User: The target is a universal stress protein from Actinomycetes.

Target sequence: MTIVGVDTGSRSLREADHLIHDLVDRLRLPVVACTHLIRGARPHVAVSLEFDGPWSELVDFTAGVAVGADRSGPPDLSAAAVEALAQHRVSGRAVVFPGSGGLTGGVRVGDVLARSPITRFQVIGGPDQPGPDDVLDTRDHLRPEWQAGELVLAVTPAGPGRYAPFEVPNPTPCCADHD

Starting minibinder: VSEEEEYSEEELEELRRAMYKLLEEEYGFDPEEEGDEEFEAYVREFMKEYPDPDLRRLLRALLRYLRRKRRQ

Backbone model:
């Protein structure tokens, strides 16, 4: 199992999501991939990836990379890549995770819990937790977060027995295609 | 006369924190550099771009709550 941190200096979640999808497409393996906010003088977003296979040079030398004890790239970017590597599955926003490809359209809450690593919902704007027969309208954009060893999805009530993700898709898609 | 708010103060504070986190992560909003008026302006612009009626109702309730707190 390989865990790698990568920092290309992404200035937004959209750019980081695009980087993740590009790397996942080139790896052609099942991947767990997360974004990590890097705070400081230049706030930006680094990524972490986990897969069962060797890491190959999928990014150029202008990117920060951390894999195991190995570091490469510009010092600030490689330091952020180390942080992303260390935070993988500890914190951060999951973009690709086991079962995520099948969680599209409307799905039953019980199926989300059965078919993915999501173990908990944070309900914003309502007192109750989703039941297994309730429906999550995924909006094809699930971005759960790692919190203290759990993968948690923030949701809002979206009608009787229905929920939607709190995070909505960015209106200016970086990968411009038709839905 | 209405007797009840649709959302409790605790729920609205949770929404406020979740919205700050989302704006920081998604748009680079810096809560330490931005004041309450700038946050409210961003929320209003966000609602125009994302016309989800349930999320919009929730965010309107948040804006009403924040205005009440400023008057205090």
């Amino acid at each position: 199992m390989t865990i790698v941190g990568v920092d290309t200096g992404s200035r937004s979640l959209r750019e980081a999501d695009h980087l993740i999808h590009d790397l996942v497409d080139r790896l052609r393996l099942p991947v767990v991939a997360c974004t990590h906010l890097i705070r400081g003088a230049r706030p930006h977003v680094a990524v972490s990836l986990e897969f069962d296979g060797p890491w190959s040079e999928l990014v150029d030398f202008t990117a920060g990379v951390a894999v195991g004890a190995d570091r490469s790239g510009p010092p600030d970017l490689s330091a952020a890549a180390v942080e992303a590597l260390a935070q993988h599955r500890v914190s951060g926003r999951a973009v690709v995770f086991p079962g995520s490809g099948g969680l599209t359209g409307g799905v039953r809450v019980g199926d989300v819990l059965a078919r993915s690593p999501i173990t908990r919902f944070q309900v914003i704007g309502g007192p109750d937790q989703p039941g297994p027969d309730d429906v999550l309208d995924t909006r094809d954009h699930l971005r759960p977060e790692w919190q203290a060893g759990e993968l948690v999805l923030a949701v809002t009530p979206a009608g009787p027995g229905r929920y939607a993700p709190f995070e909505v898709p960015n209106p200016t898609p970086c990968c411009a295609d038709h839905d | 006369v209405s007797e009840e708010e649709e959302y409790s103060e605790e729920e609205l504070e949770e929404l406020r924190r979740a919205m700050y986190k989302l704006l920081e992560e998604e748009y680079g909003f810096d809560p330490e550099e931005e004041g309450d008026e700038e946050f409210e302006a961003y929320v209003r612009e966000f609602m125009k771009e994302y016309p989800d009626p349930d999320l919009r109702r929730l965010l309107r309730a948040l804006l009403r709550y924040l205005r009440r707190k400023r008057r205090q």

All the structures and outcomes here come from computational prediction, and none is measured.

After swapping the binder's Leu22 to Tyr and Asp52 to Gln, how does it compare with the starting template?

Expert: It is predicted to bind worse, so the template stays. In helix 1, Leu22 rests against the target's Phe166 and Glu167, whereas tyrosine keeps only Glu167. In a loop, Asp52 forms a salt bridge with the target's Arg139, which neutral glutamine gives up for contact with Ala158. Either loss could be responsible.

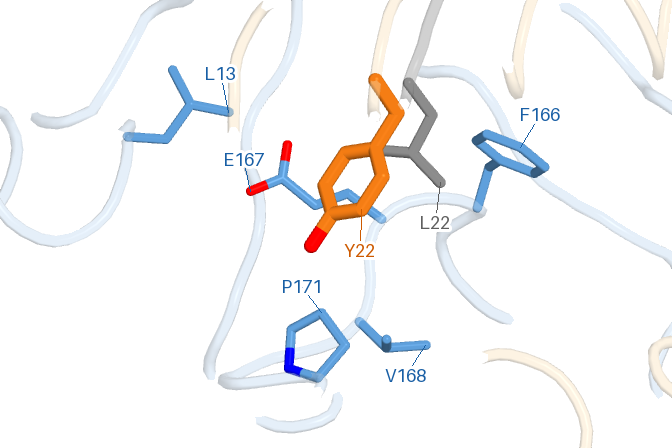
Leu22 to Tyr, with the old side chain in gray, the new one in orange, and target residues including Phe166 and Glu167 in blue. Dashes in these pictures mark polar contacts in a single prediction; the description keeps to bonds found in a majority of the models.

User: Does Glu24 to His make the binder stickier?

Expert: No, it is predicted to be far less sticky, and the swap is dropped. Glu24, in helix 1, lies against the target's Leu37 and pairs with Arg39. With histidine, no reliable binding position emerges, perhaps because the negative charge helps anchor this helix.

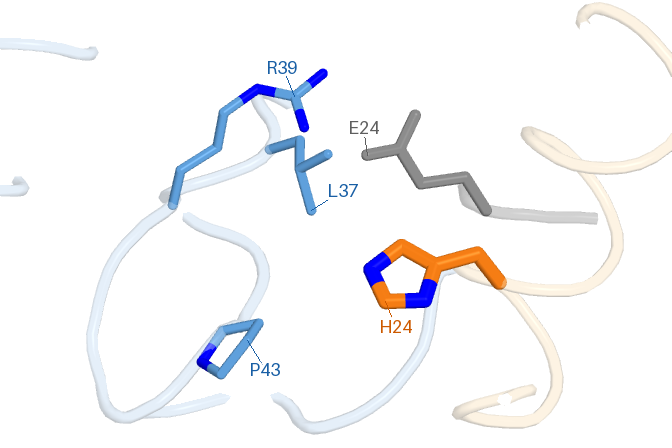
Glu24 to His, with the target's Leu37, Arg39 and Pro43.

User: Do Phe46 to Tyr and Asp54 to Tyr damage binding?

Expert: They don't; predicted binding improves, and this design becomes the template. In helix 2, Tyr46 keeps phenylalanine's contact with the target's Val168 and adds Pro171. In helix 3, Tyr54 extends from the target's Ala158 to Gly159. The binder's Tyr50 also gains a hydrogen bond to the target's Arg139. Broader coverage probably helps, though neither swap can be credited individually.

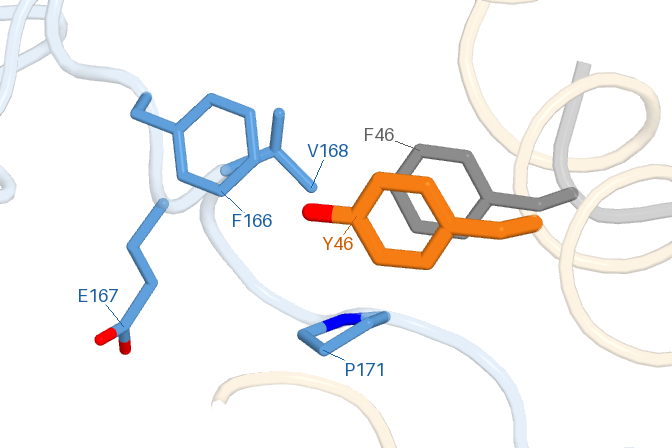
Phe46 to Tyr, with the target's Phe166, Val168 and Pro171.

User: Is the Asp52 to Tyr design a stronger binder?

Expert: No, it is predicted to be weaker, so Asp52 stays. Tyrosine hydrogen-bonds to the target's Asp137 and touches Ala164, but the Arg139 salt bridge goes, as does the bond from the binder's Tyr50 to that arginine. The new contacts apparently cannot replace the charge pair.

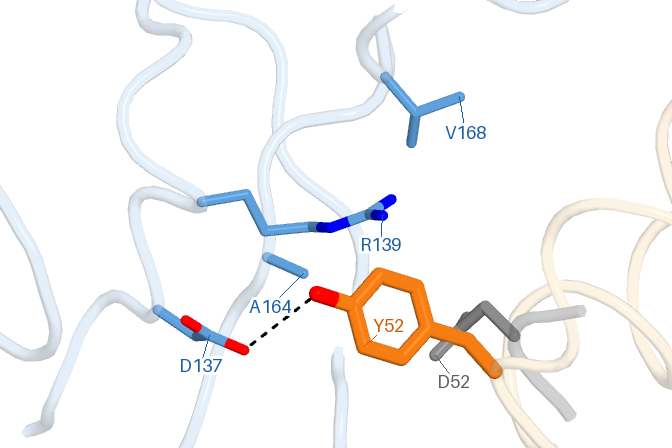
Asp52 to Tyr, with the target's Asp137, Arg139 and Ala164.

User: Is Leu15 to Ala likely to be harmful?

Expert: No, it is predicted to be beneficial and joins the template. Leu15, in helix 1, presses against the target's Ile124 and Phe166, which alanine only grazes. Meanwhile the binder's Leu55 gains contact with the target's Thr156. A smaller side chain may let the helices settle better, though the contacts don't establish that.

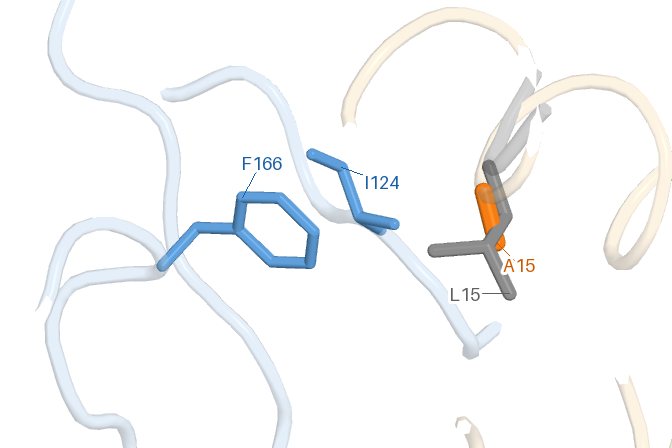
Leu15 to Ala, with the target's Ile124 and Phe166.

User: Are Glu5 to Asp and Glu49 to Asp favourable or unfavourable?

Expert: Neither; they look neutral in the predictions, and the template is unchanged. Position 5, in the opening loop, has no lasting target contact with either residue. In helix 2, shortening Glu49 trades contact with the target's Pro171 for a light touch on Thr172. Both swaps preserve the charge.

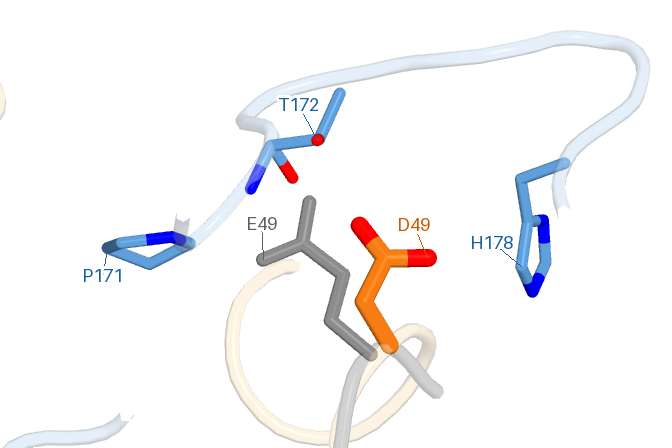
Glu49 to Asp, with the target's Pro171, Thr172 and His178.

User: With Glu14 to Leu, Ala18 to Gly, Glu24 to Asp and Tyr50 to Trp, how does the design compare with the template?

Expert: It is expected to bind worse and is set aside. In helix 1, Leu14 only skims the target's Gln122 to Ile124, as glutamate does here. Gly18 loses most of alanine's packing against the target's Ile124 and Phe166, and may loosen the helix. Asp24 keeps the bridge to the target's Arg39 but misses Leu37. In the loop, Trp50 lies against the target's Arg139, Val168 and Pro169 without tyrosine's hydrogen bond. Several losses could contribute.

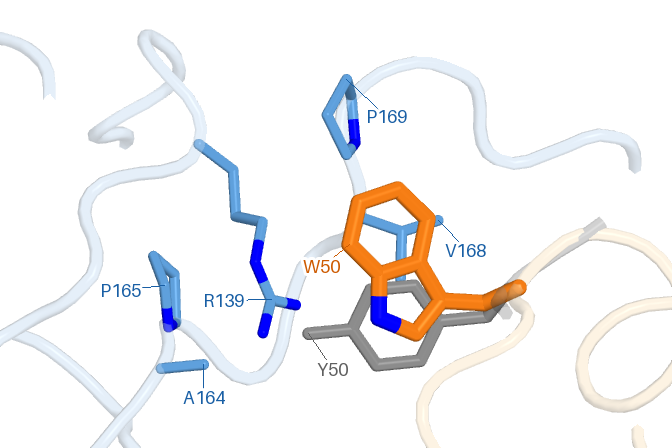
Tyr50 to Trp, with the target's Arg139, Val168 and Pro169.

User: Do Tyr20 to Lys, Glu25 to Arg, Glu49 to Asp and Tyr50 to Phe make it stickier?

Expert: Yes, it is modelled as stickier, and all four enter the template. In helix 1, Arg25 keeps contact with the target's Leu13 and turns a repulsion from Glu145 into a salt bridge. Asp49 now touches the target's Pro171 and hydrogen-bonds to Thr172, whose backbone also bonds with the binder's Tyr27. Phe50 keeps the target's Val168 but loses the bond to Arg139, and position 20 makes no stable contact either way. The charge reversal is a plausible contributor, but no design isolates it.

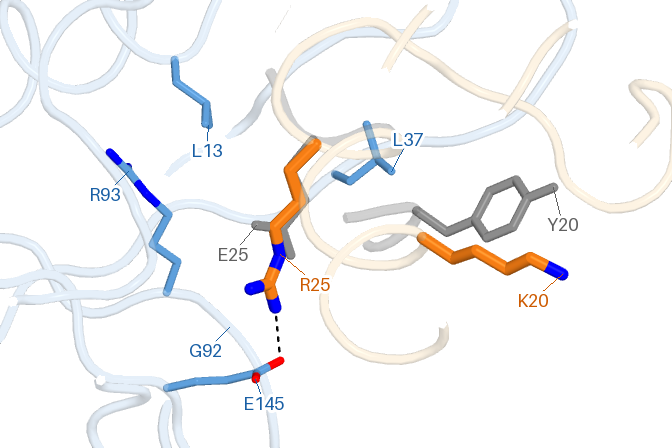
Glu25 to Arg and Tyr20 to Lys, with the target's Leu13, Leu37 and Glu145.

User: Do Leu55 to Val and Arg70 to Ala damage binding?

Expert: They do; predicted binding suffers badly, so neither is kept. Both sit in helix 3. Val55 still meets the target's Thr156 and Phe166, and position 70 has no regular target contact before or after. Elsewhere the binder's Glu24 loses the target's Leu37, but the contacts don't explain so large a drop. Valine's shorter reach and poorer fit in helices might matter.

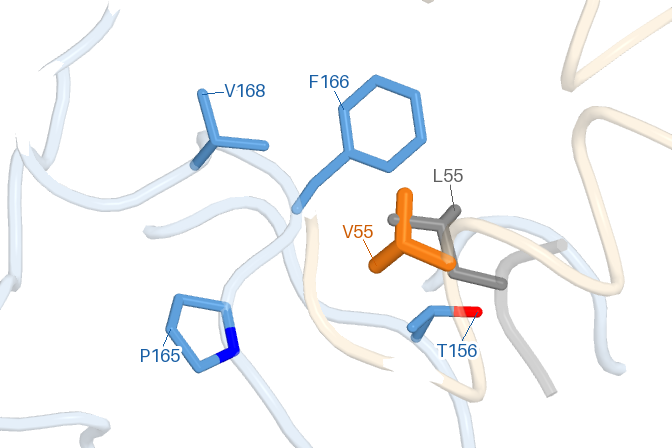
Leu55 to Val, with the target's Thr156, Phe166 and Val168.

User: Is the design with Met19 to Ala and Arg70 to Ala a stronger binder?

Expert: No, it is computed to be much weaker, and the template stands. Met19, in helix 1, reaches the target's Phe166, and alanine does not. The binder shifts, losing hydrogen bonds from Glu14 to the target's Gln122 and from Tyr46 to the Phe166 backbone. Lost hydrophobic packing is a reasonable explanation. However, Ala70 appears in this design and the previous one, so it remains a suspect despite making no lasting contact.

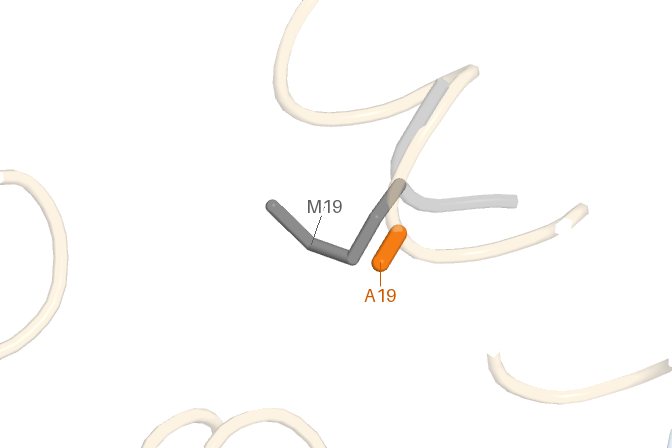
Met19 to Ala, with the old binder laid onto the new pose and no target residue close enough to draw.

User: Is Leu55 to Tyr likely to be harmful?

Expert: No, it is predicted to be neutral, and Leu55 stays. Tyrosine retains the target's Thr156 and Phe166, adds Val168 and hydrogen-bonds to the Phe166 backbone. The binder's Tyr46 loses its own bond to that backbone, so gain and loss may cancel.

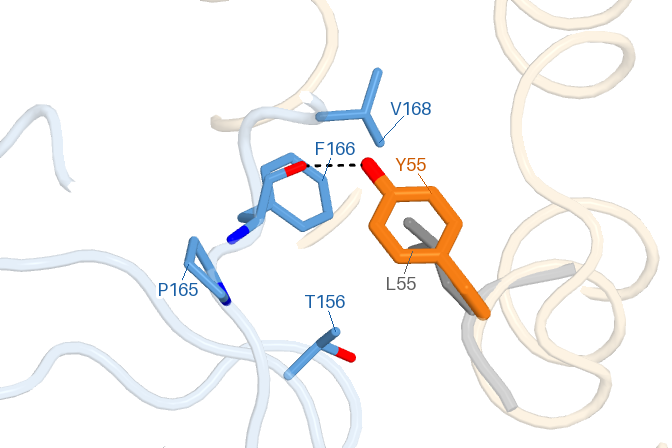
Leu55 to Tyr, with the target's Thr156, Phe166 and Val168.

User: Are Glu24 to Lys and Asp52 to Asn favourable or unfavourable?

Expert: Strongly unfavourable in the predictions, so both are dropped. Lys24 puts a positive charge beside the target's Arg39, where glutamate forms a salt bridge. Asn52 gives up the target's Arg139 and just brushes Thr156 and Ala164. The binder's Tyr27 and Asp49 also lose their bonds to the target's Thr172 backbone. Breaking both charge pairs probably accounts for much of the fall.

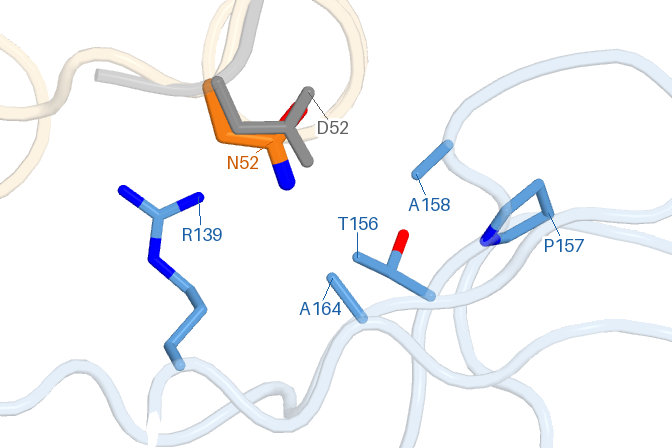
Asp52 to Asn, with the target's Arg139, Thr156 and Ala164.

User: Following Lys21 to Pro, how does the design compare with the template?

Expert: It is predicted to bind far worse, so Lys21 remains. Lysine pairs with the target's Glu145, whereas the proline design finds no dependable placement. Proline removes the charge and lacks the backbone hydrogen a helix needs, so it may also distort helix 1.

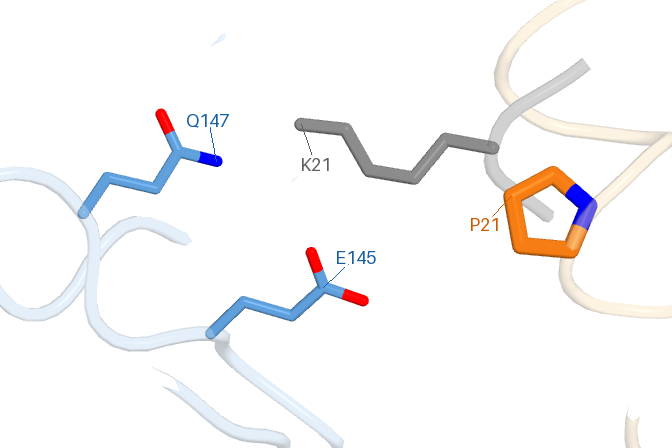
Lys21 to Pro, with the target's Glu145 and Gln147.

User: Do Glu14 to Ile and Lys21 to Glu make the binder stickier?

Expert: No, it is modelled as less sticky, and neither swap is carried forward. Ile14 cannot make glutamate's hydrogen bond to the target's Gln122 and only skims that strand. Glu21 faces the target's Glu145 with a like charge, replacing attraction with repulsion. Both changes plausibly cost something.

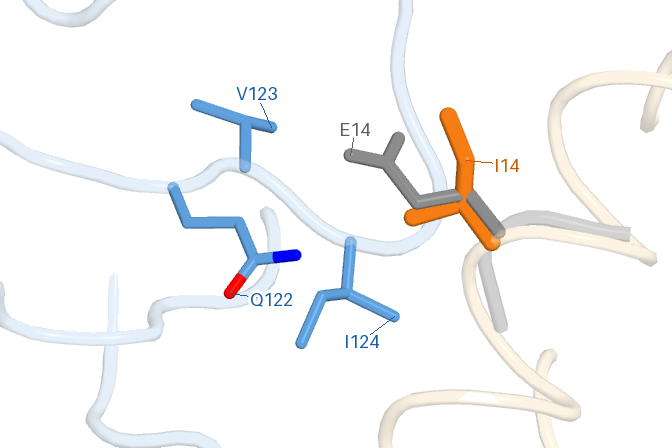
Glu14 to Ile, with the target's Gln122, Val123 and Ile124.

User: Do Glu11 to Ala, Glu14 to Lys, Leu55 to Phe and Leu58 to Val damage binding?

Expert: They do; computed binding suffers greatly, and the template is retained. In helix 1, Ala11 loses the target's Gly126, and Lys14 loses the hydrogen bond to Gln122. In helix 3, Phe55 adds the target's Ile124 to its contacts, while Val58 loses it and keeps only Gly125. The binder shifts, and its Tyr7 leaves the target's Gly125. The grip on this stretch seems to loosen, but no single swap can be blamed.

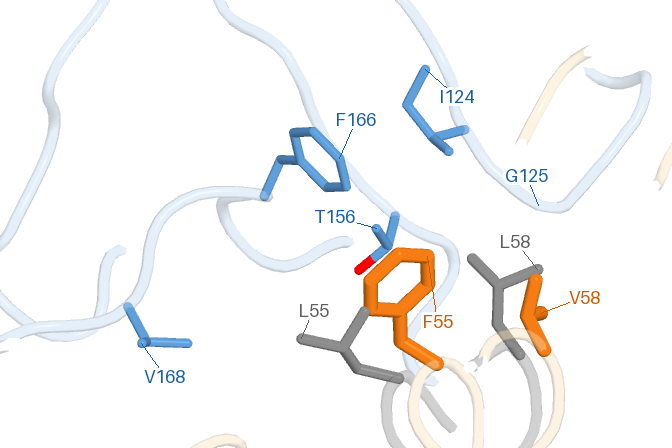
Leu55 to Phe and Leu58 to Val, with the target's Ile124, Gly125, Thr156 and Phe166.

User: Is the design with only Asp52 to Asn a stronger binder?

Expert: No, it is predicted to be weaker, so aspartate stays. Asparagine is similar in size but uncharged, and it touches the target's Ala158 instead of pairing with Arg139. That points to the charge as what matters. The drop is smaller than when Lys24 accompanies it, suggesting that the lysine does harm of its own.

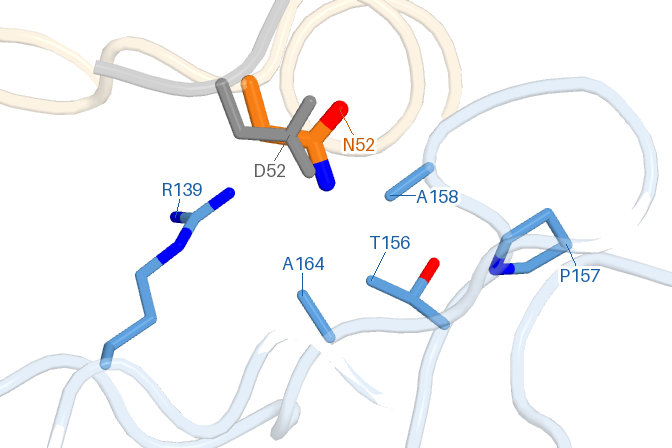
Asp52 to Asn, with the target's Arg139 and Ala158.

User: Is Ala15 to Glu likely to be harmful?

Expert: Yes, it is predicted to be very harmful and is not kept. Alanine lightly touches the target's Ile124, while the glutamate design has no convincing bound arrangement. A larger, charged side chain probably fits poorly in a hydrophobic spot where even leucine fares worse than alanine.

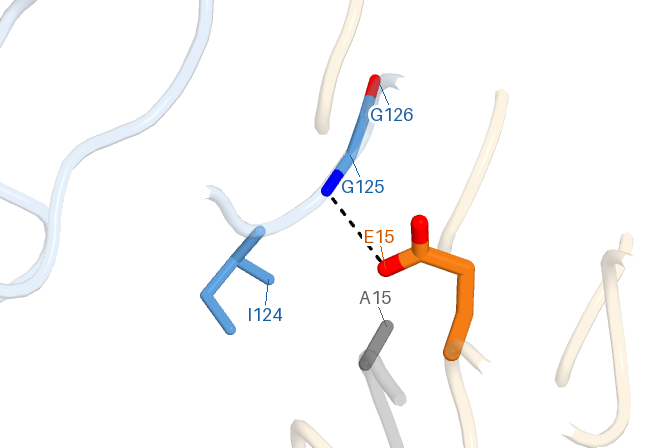
Ala15 to Glu, with the target's Ile124, Gly125 and Gly126.

User: Are Glu14 to Ala and Glu24 to Lys favourable or unfavourable?

Expert: They are predicted to be strongly unfavourable, leaving the template as it is. Ala14 loses the hydrogen bond to the target's Gln122. Lys24 lies along the target's Leu37 and Arg39, but with a repelling charge, and the binder's bonds to the Thr172 backbone disappear again. Packing at position 24 seems a poor substitute for the salt bridge, though Ala14 may share the blame.

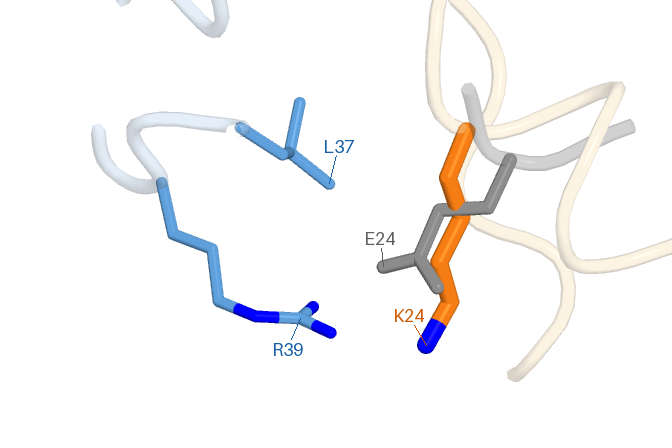
Glu24 to Lys, with the target's Leu37 and Arg39.

User: Which design is best overall?

Expert: The current template, which is predicted to bind far better than the start, with a confidently modelled interface. It carries Leu15 to Ala, Tyr20 to Lys, Glu25 to Arg, Phe46 to Tyr, Glu49 to Asp, Tyr50 to Phe and Asp54 to Tyr.

Final sequence: VSEEEEYSEEELEEARRAMKKLLEREYGFDPEEEGDEEFEAYVREYMKDFPDPYLRRLLRALLRYLRRKRRQ

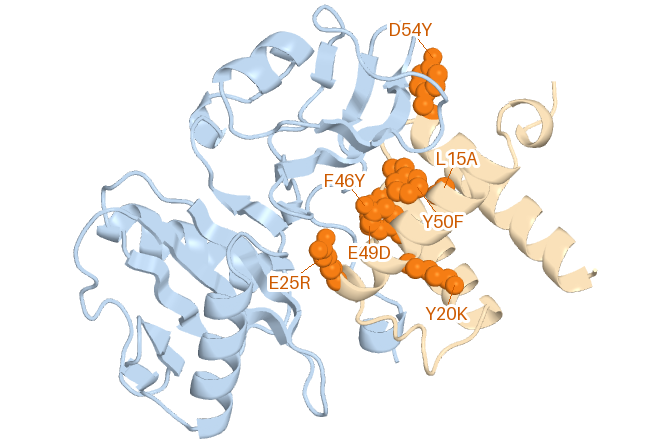
The whole final complex, with the target in pale blue, the binder in pale orange and side chains that differ from the start as orange spheres.

User: What does this target want from a binder?

Expert: The predictions favour matched charges around a hydrophobic centre. The binder's Glu24 and Asp52 pair with the target's Arg39 and Arg139, while its Lys21 and Arg25 pair with the target's Glu145.

At the centre, they favour small alanines at binder positions 15 and 18, with Met19, Leu22, Leu55 and Leu58 covering the target's Ile124 and Phe166. Tyrosine is also tolerated at 55. Around this, the binder's Tyr46, Phe50 and Tyr54 cover the target's Val168, Pro171 and Ala158, and its Glu14, Tyr27 and Asp49 supply hydrogen bonds to the target's Gln122 and Thr172. Many of these residues are seen changing only in combination, so their individual worth is less certain.

The predictions argue against removing or reversing the paired charges, putting bulk or charge at position 15, and placing proline at 21. More tentatively, they argue against trimming the side chains at 19, 55 and 58.